Designing a nanobody against a CoA-binding protein

The surface covered by this nanobody belongs to a CoA-binding protein from Verrucomicrobiota. It is a patchwork of loops and short helical stretches, where charged side chains lie beside aromatic and aliphatic ones. Every structure here is computed, and every binding outcome is inferred from those models without any measurement.

Target sequence: MIMMFAMNQVVGIIGASDNPDRYAFLAAESLMCKGFQVLLINPYKKNILGKPCYTSLLEAPLRAETITVYVNSERFKGHLKSIIELKPSRIIFNPGTESPECYSALHESGIQVVEDCTLIMLDSDTFKTY

Starting nanobody: QVKLEESGGGSVQAGGSLRLSCAASGHISRLAGMGWFRQVPGKEREGVARINRLLGNTWYADSVRDRFTISQDNAKNTVYLQMNSLKLEDTAIYYCTLIGFRSMADEDQEYVWGQGTQVTVSS

In silico complex, binder last:
Amino acid sequence: MIMMFAMNQVVGIIGASDNPDRYAFLAAESLMCKGFQVLLINPYKKNILGKPCYTSLLEAPLRAETITVYVNSERFKGHLKSIIELKPSRIIFNPGTESPECYSALHESGIQVVEDCTLIMLDSDTFKTY
Amino acid sequence: QVKLEESGGGSVQAGGSLRLSCAASGHISRLAGMGWFRQVPGKEREGVARINRLLGNTWYADSVRDRFTISQDNAKNTVYLQMNSLKLEDTAIYYCTLIGFRSMADEDQEYVWGQGTQVTVSS
Repeated sequence: MIMMFAMNQVVGIIGASDNPDRYAFLAAESLMCKGFQVLLINPYKKNILGKPCYTSLLEAPLRAETITVYVNSERFKGHLKSIIELKPSRIIFNPGTESPECYSALHESGIQVVEDCTLIMLDSDTFKTY
Repeated sequence: QVKLEESGGGSVQAGGSLRLSCAASGHISRLAGMGWFRQVPGKEREGVARINRLLGNTWYADSVRDRFTISQDNAKNTVYLQMNSLKLEDTAIYYCTLIGFRSMADEDQEYVWGQGTQVTVSS
């Protein structure tokens, strides 16, 4: 498989940020650099990295196949309904974002729950093999 | 338990150069970023430069772009700030920081700060 021609999955970033000190910012940059289409989700922002920022995953013009989470569990709960409606293939809870009270509902909807680090998965080329 | 030791501050005439160093001791996640902030008394602390230690990406405030260079020596857990073409407006306390080493949740991200080092630029 040639990386330049891969139609990479659409990745939704919950907790997208325009602050370069934030991991969500670095993840968005890294995903785009690797050729992924990113959907930036943050209800408090209009634009990040020159791209539109959406209030929820359901408002984005594409369906995310993978969700990566950069908010704490309290804020994650507000996204649970839209994620279950969307039915992505998987959701990745980065270190510190784990929301185990939600995992049963996610599993029942057929969504793979991954506790791992998106940046390390990208750096080691294991992001696609999950 | 992470400690940051800053050095290299001092007084210099406008147009001169200084090199700041910051060494981190203790256990440090490879995911932690490092950077420099500065503060003029009576004003808010502002970001100056940042480096992602894992990927090497850098960021600079517009006011210092092309004059300041951040670099790293990961074997020594040290970052440097080379400050060239210094201006009167660069006078401030410069703080080293370790960024985001505990949690990747945006709301829970923490900074570890150094004690600060004075940089004074005079005409």

Residues are numbered sequentially along each chain, with no antibody numbering scheme. The binder's CDR3 loop runs from the target's Asp21, Arg22 and Tyr23 toward Asn72 and Pro95, while CDR1 and CDR2 approach the helices carrying Leu26 and Ile120. Each step modifies the best design so far and is compared with it.

Once Glu107Leu is in the binder's CDR3, predicted affinity is lower. The glutamate lies against the target's Val71 and Asn72, hydrogen bonds to the Asn72 backbone and forms a salt bridge with Arg75. Leucine can supply neither polar interaction, and the complex can no longer be modelled reliably. Glutamate stays.

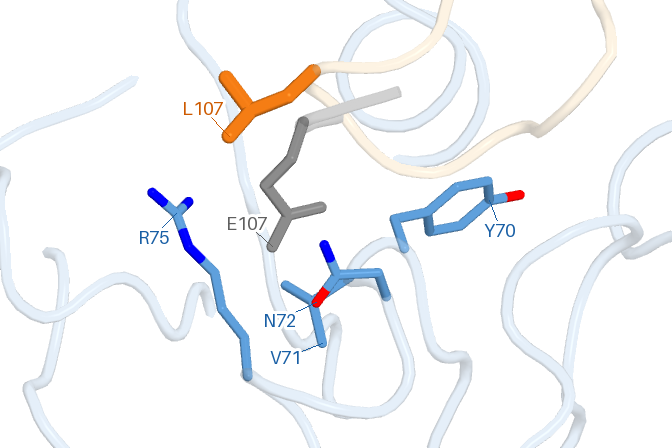
Glu107Leu near the target's Val71, Asn72 and Arg75, with the old side chain gray, the new one orange and target residues blue. Only one of the repeated predictions is pictured each time, with dashes for its possible hydrogen bonds; some don't hold up in repeat predictions, and the text doesn't count them.

The Ser103Val substitution, also in CDR3, reduces predicted affinity for the target. Serine only grazes the target's Tyr23, Pro95 and Gly96, yet with valine no dependable binding arrangement emerges. Such light contacts hardly explain this, though a branched side chain may fit the loop poorly. Serine is kept.

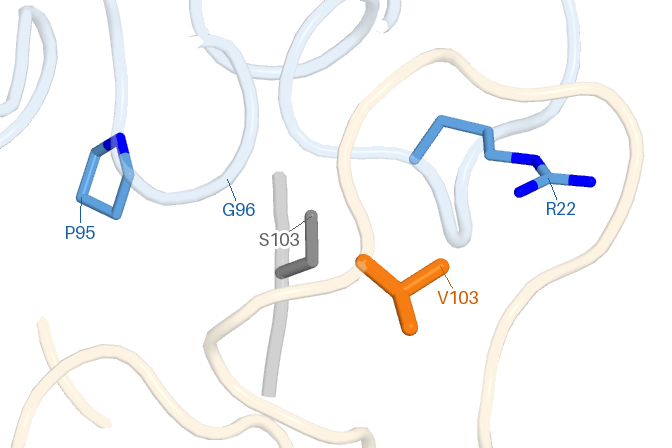
Ser103Val beside the target's Arg22, Pro95 and Gly96.

Glu107Met makes predicted binding weaker. Methionine is longer and more flexible than leucine, but the binder's placement again becomes uncertain, and the change is dropped. Both replacements lack the carboxylate, which suggests that the target's Asn72 and Arg75 need a polar partner more than hydrophobic bulk.

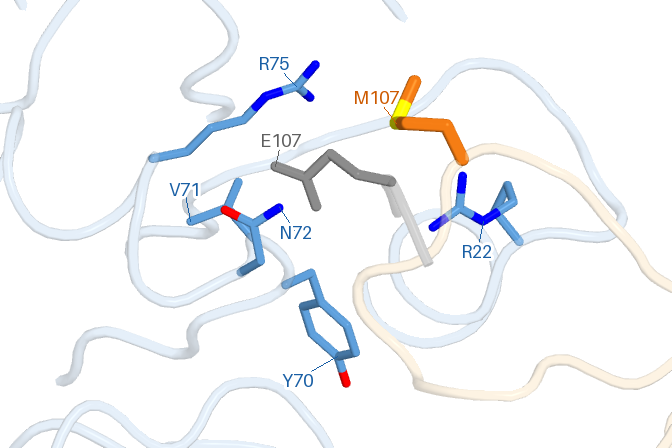
The target's Val71, Asn72 and Arg75 around Glu107Met.

Basically, Gly100Phe in CDR3 leaves predicted binding where it is. The glycine's backbone hydrogen bond to the target's Tyr23 disappears, and the new ring finds no lasting partner. Elsewhere, the binder's Leu54 reaches the target's Asp123 while Glu107 lets go of Val71. With no net gain, glycine remains.

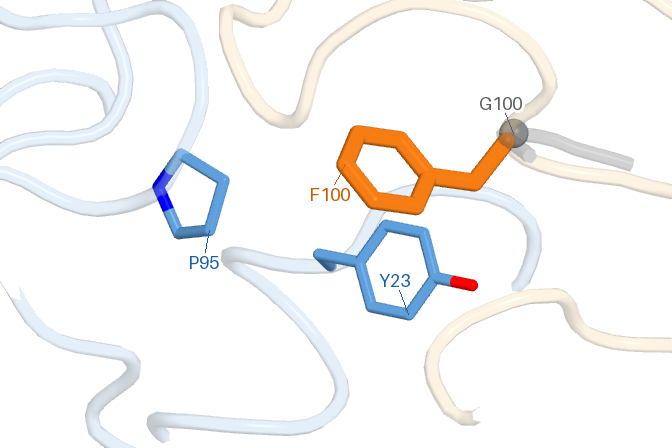
Gly100Phe with the target's Tyr23 and Pro95.

With Met104Ala in CDR3, affinity is expected to be lower. Methionine nestles among the target's Tyr23, Tyr70, Asn94, Pro95 and Cys117, and its backbone hydrogen bonds to that of Pro95. Alanine is too short to fill this space, and the model cannot place the binder with confidence. Methionine, a likely anchor, is retained.

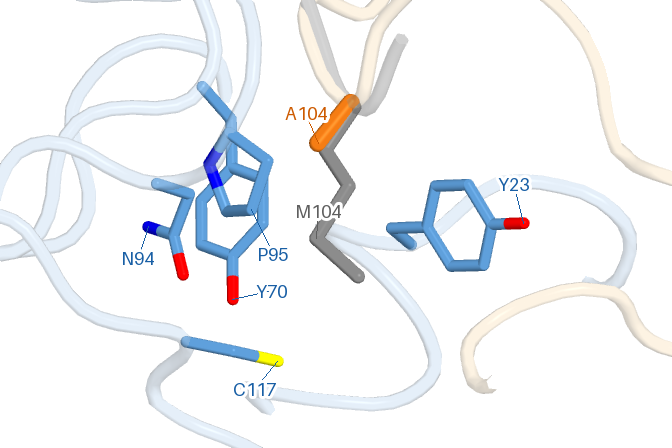
Met104Ala among the target's Tyr23, Tyr70, Asn94, Pro95 and Cys117.

The Gly33Leu substitution in CDR1 enhances predicted affinity. Glycine scarcely reaches the target's Tyr23, whereas leucine rests against both Tyr23 and Leu26, probably filling a gap over these hydrophobic side chains. The binder's Leu54 also meets the target's Asp123, although Arg50 loses its hydrogen bond to the Pro20 backbone. This becomes the best design so far.

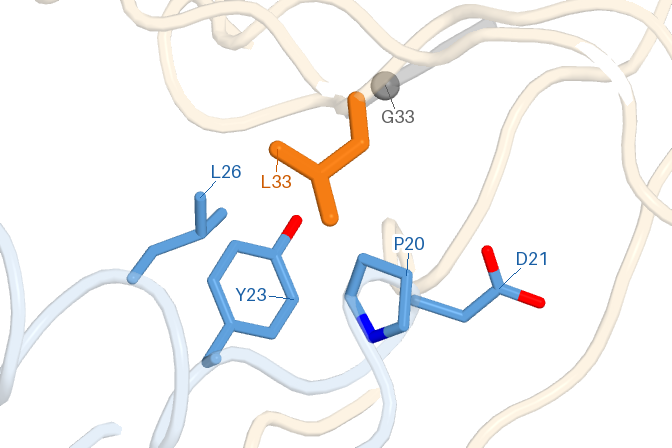
Gly33Leu facing the target's Asp21, Tyr23 and Leu26.

Leu55Asp in CDR2 and Gly100Leu in CDR3 together make predicted binding no different. Leucine at 55 leans on the target's Asp123, while aspartate only brushes it and Ser30. The new leucine at 100 holds no contact and lacks glycine's bond to Tyr23. The binder's Asp106 loses its salt bridge to the target's Arg22, and Gln109 gains a hydrogen bond there. These shifts do not readily explain a tie, and neither substitution is kept.

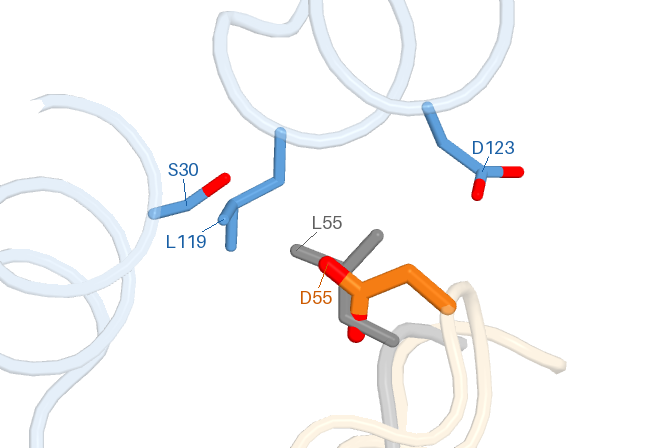
Leu55Asp near the target's Ser30, Leu119 and Asp123.

Basically, Asn52Val in CDR2 pushes predicted binding upward. Both side chains touch the target's Leu26, but valine offers a nonpolar surface, plausibly a better match than an amide. Other contacts shift too: the binder's Phe37 meets the target's Asp21, Tyr111 hydrogen bonds to Arg22, and Arg50 trades its Asp21 salt bridge for a bond to the Pro20 backbone. Valine is carried forward.

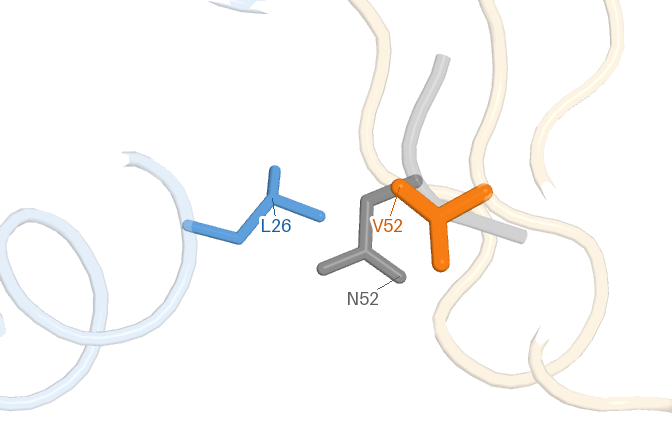
Asn52Val next to the target's Leu26.

Once Leu33Val and Leu55Ala are in the binder, predicted affinity is much lower. Leucine at 33 spans the target's Asp21, Tyr23 and Leu26, but valine reaches only Tyr23. Alanine at 55 keeps just a faint contact with the target's Asp123. Both changes remove hydrophobic bulk, and their shares of the loss cannot be separated. Both leucines stay.

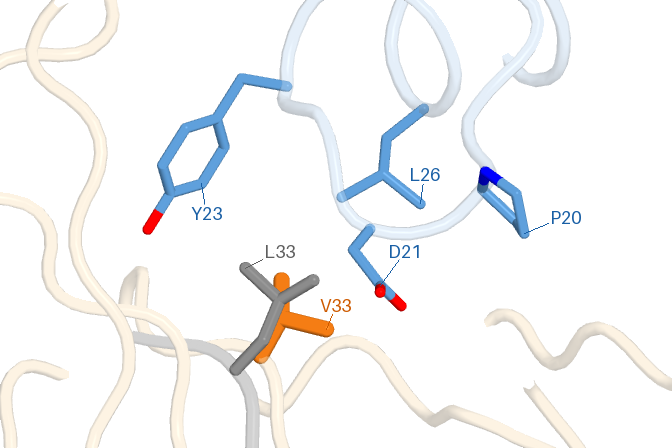
Leu33Val opposite the target's Asp21, Tyr23 and Leu26.

The Gln109Arg substitution in CDR3 reduces predicted affinity. Glutamine hydrogen bonds to the backbone of the target's Asp21 and lies along Arg22 and Tyr23. Arginine keeps only the Arg22 contact, bringing like charges together, and the binder's Tyr111 loses its bond to Arg22. Repulsion is a likely cause, and glutamine is retained.

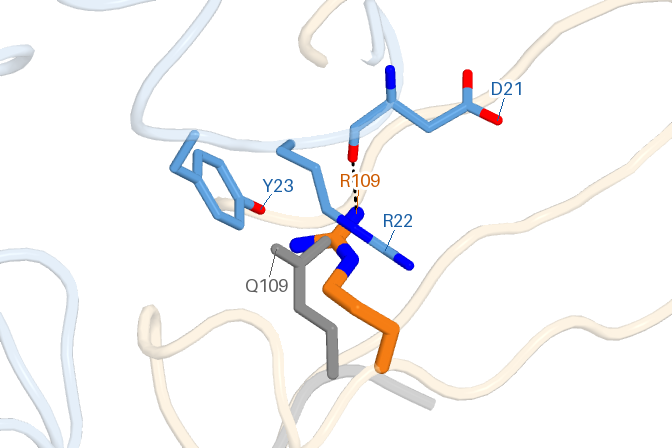
Gln109Arg beside the target's Asp21, Arg22 and Tyr23.

Tyr111Ala, at the end of CDR3, makes modelled binding weaker. Tyrosine rests on the target's Asp21 and hydrogen bonds to both Asp21 and Arg22, whereas alanine maintains no contact. A new bond from the binder's Gln109 to the target's Tyr23 backbone apparently cannot compensate, so tyrosine stays.

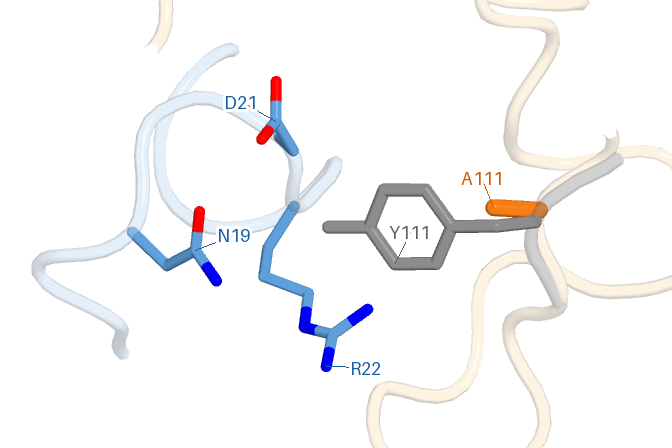
Tyr111Ala with the target's Asn19, Asp21 and Arg22.

Basically, the CDR3 pair Asp108Asn and Tyr111Arg pushes predicted binding downward. Position 108 is peripheral, skimming the target's Asn72 and Gly96 before and only Asn72 afterward. Arginine at 111 forms a salt bridge with the target's Asp21 but gives up tyrosine's packing and its bond to Arg22. The binder's Glu107 also loses its hold on Val71 and the Asn72 backbone. A new salt bridge thus guarantees no predicted gain, and the pair is discarded.

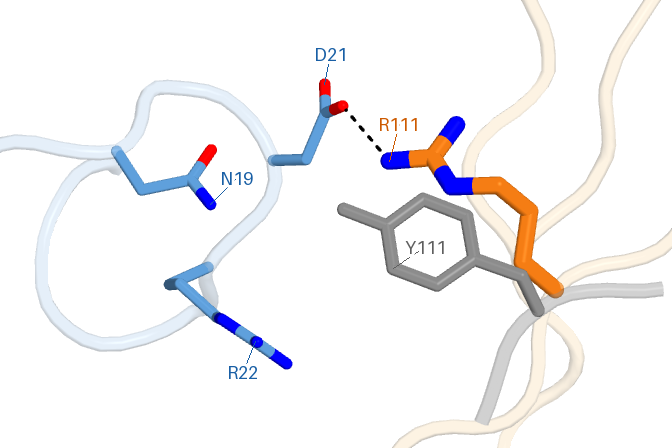
Tyr111Arg near the target's Asn19, Asp21 and Arg22.

With Ser103Asp in the binder, expected affinity is lower. Aspartate sits more firmly against the target's Gly96 than serine does, but the binder's Phe37 parts from Asp21 and Tyr111 loses its bond to Arg22. Since valine also fares poorly here, the position seems to prefer a small, neutral, polar residue. Serine remains.

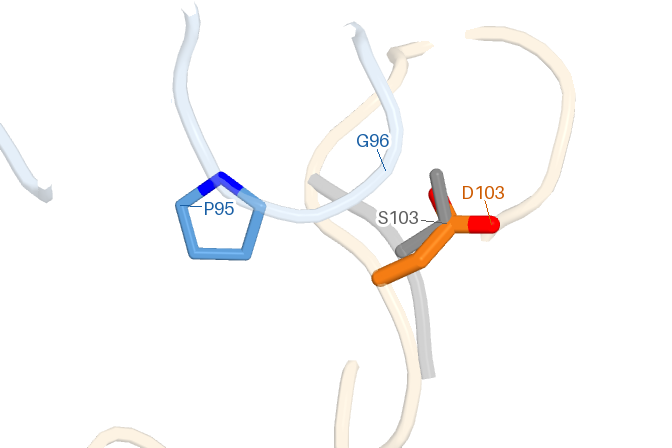
Ser103Asp alongside the target's Pro95 and Gly96.

The Asp106Asn substitution in CDR3 enhances predicted affinity. Aspartate forms a salt bridge with the target's Arg22 and a backbone-to-backbone hydrogen bond with Tyr70. Asparagine gives up the bridge but keeps that bond, still touches Arg22, and adds side-chain hydrogen bonds to the backbones of Gly15 and Tyr70. Unlike a carboxylate, an amide can donate hydrogen bonds, which may be why it suits this site. The binder's Arg50 also regains its salt bridge with the target's Asp21, while Val52 slips off Leu26. This is now the best design so far.

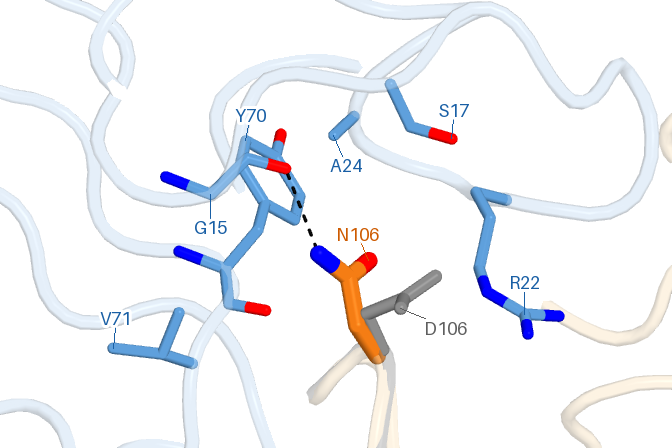
Asp106Asn among the target's Gly15, Arg22, Tyr70 and Val71.

Glu107Gln with Gln109Arg makes predicted binding much weaker. Glutamine at 107 preserves the contacts with the target's Val71 and Asn72 but loses the Arg75 salt bridge. Arginine at 109 again crowds the target's Arg22, forfeiting hydrogen bonds to it and to the Asp21 backbone. The drop exceeds that of Gln109Arg alone, hinting that the charge at 107 matters, although the parent designs differ. Neither is adopted.

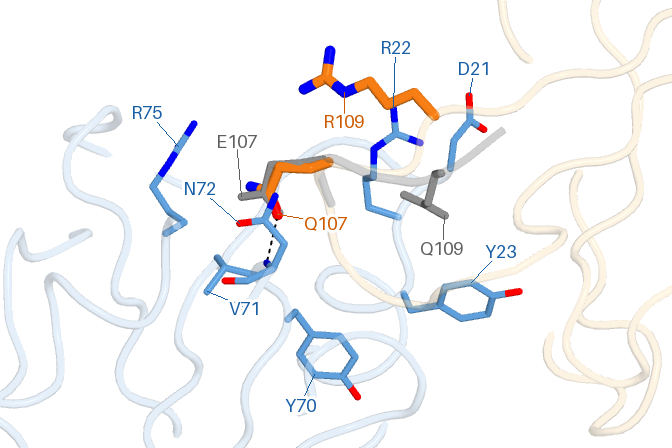
Glu107Gln and Gln109Arg with the target's Asp21, Arg22, Asn72 and Arg75.

Basically, Ile99Val in CDR3 moves predicted binding neither up nor down. The shorter side chain nearly loses touch with the target's Asp21. Meanwhile, the binder's Val52 returns to Leu26, and Phe101 settles against Tyr23 as Gly100 loses its bond there. These changes may offset one another, and isoleucine is kept.

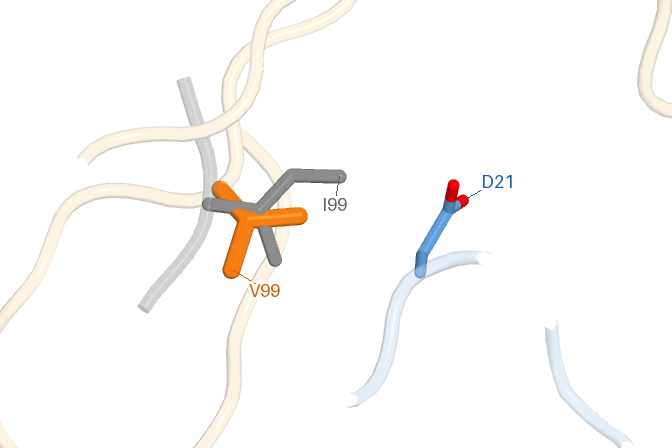
Ile99Val beside the target's Asp21.

Once Leu55Pro and Asp108Asn are in the binder, predicted affinity is higher. Proline covers the target's Leu119, Ile120 and Asp123, as leucine does in the parent design, and its ring may stiffen CDR2. Asparagine at 108 loses aspartate's faint contacts with the target's Asn72 and Gly96. The binder's Val52 gains contact with Leu26 and Phe101 with Tyr23, while Leu31 leaves Ile120 and Gly100 loses its Tyr23 bond. Neither substitution can be credited separately, and both are kept.

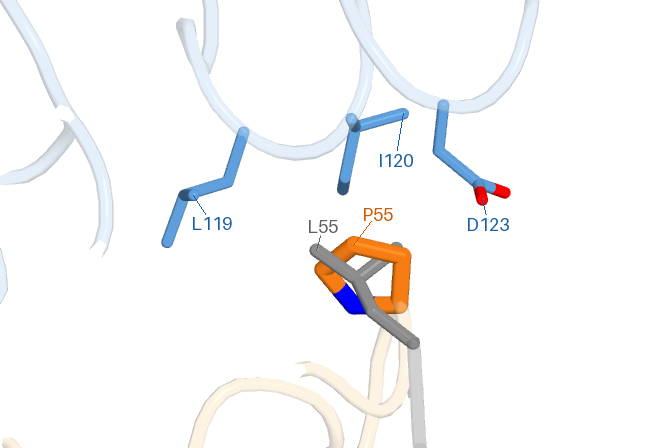
Leu55Pro against the target's Leu119, Ile120 and Asp123.

This design is the best overall, carrying Gly33Leu, Asn52Val, Leu55Pro, Asp106Asn and Asp108Asn. It is predicted to bind far better than the starting nanobody, and its interface is modelled with confidence.

Final nanobody: QVKLEESGGGSVQAGGSLRLSCAASGHISRLALMGWFRQVPGKEREGVARIVRLPGNTWYADSVRDRFTISQDNAKNTVYLQMNSLKLEDTAIYYCTLIGFRSMANENQEYVWGQGTQVTVSS

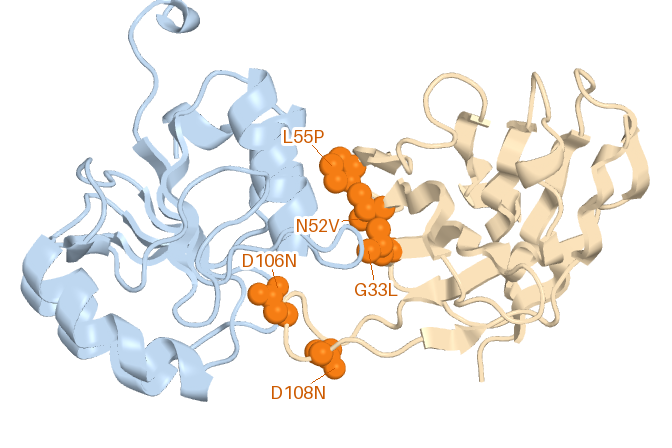
The whole final complex, with the target pale blue, the binder pale orange and side chains that differ from the start as orange spheres.

The predictions favor a binder that combines hydrophobic filling with well-placed polar groups. In CDR3, they favor a long nonpolar methionine at 104 among the target's Tyr23, Tyr70, Pro95 and Cys117, an amide at 106 for the Gly15 and Tyr70 backbones, glutamate at 107 facing Arg75, and tyrosine at 111 against Asp21. A small serine suits 103, where it ends up hydrogen bonded to the target's Gly96 backbone. In the other loops, they favor leucine at 33 and valine at 52 over the target's Tyr23 and Leu26, with proline at 55 supported only in combination with asparagine at 108.

The models argue against shortening 104 or 111, trimming 33 and 55 together, placing valine or aspartate at 103, making 107 hydrophobic, or putting a positive charge at 109 beside the target's Arg22. Extra bulk at 100 and a shorter side chain at 99 bring no predicted benefit.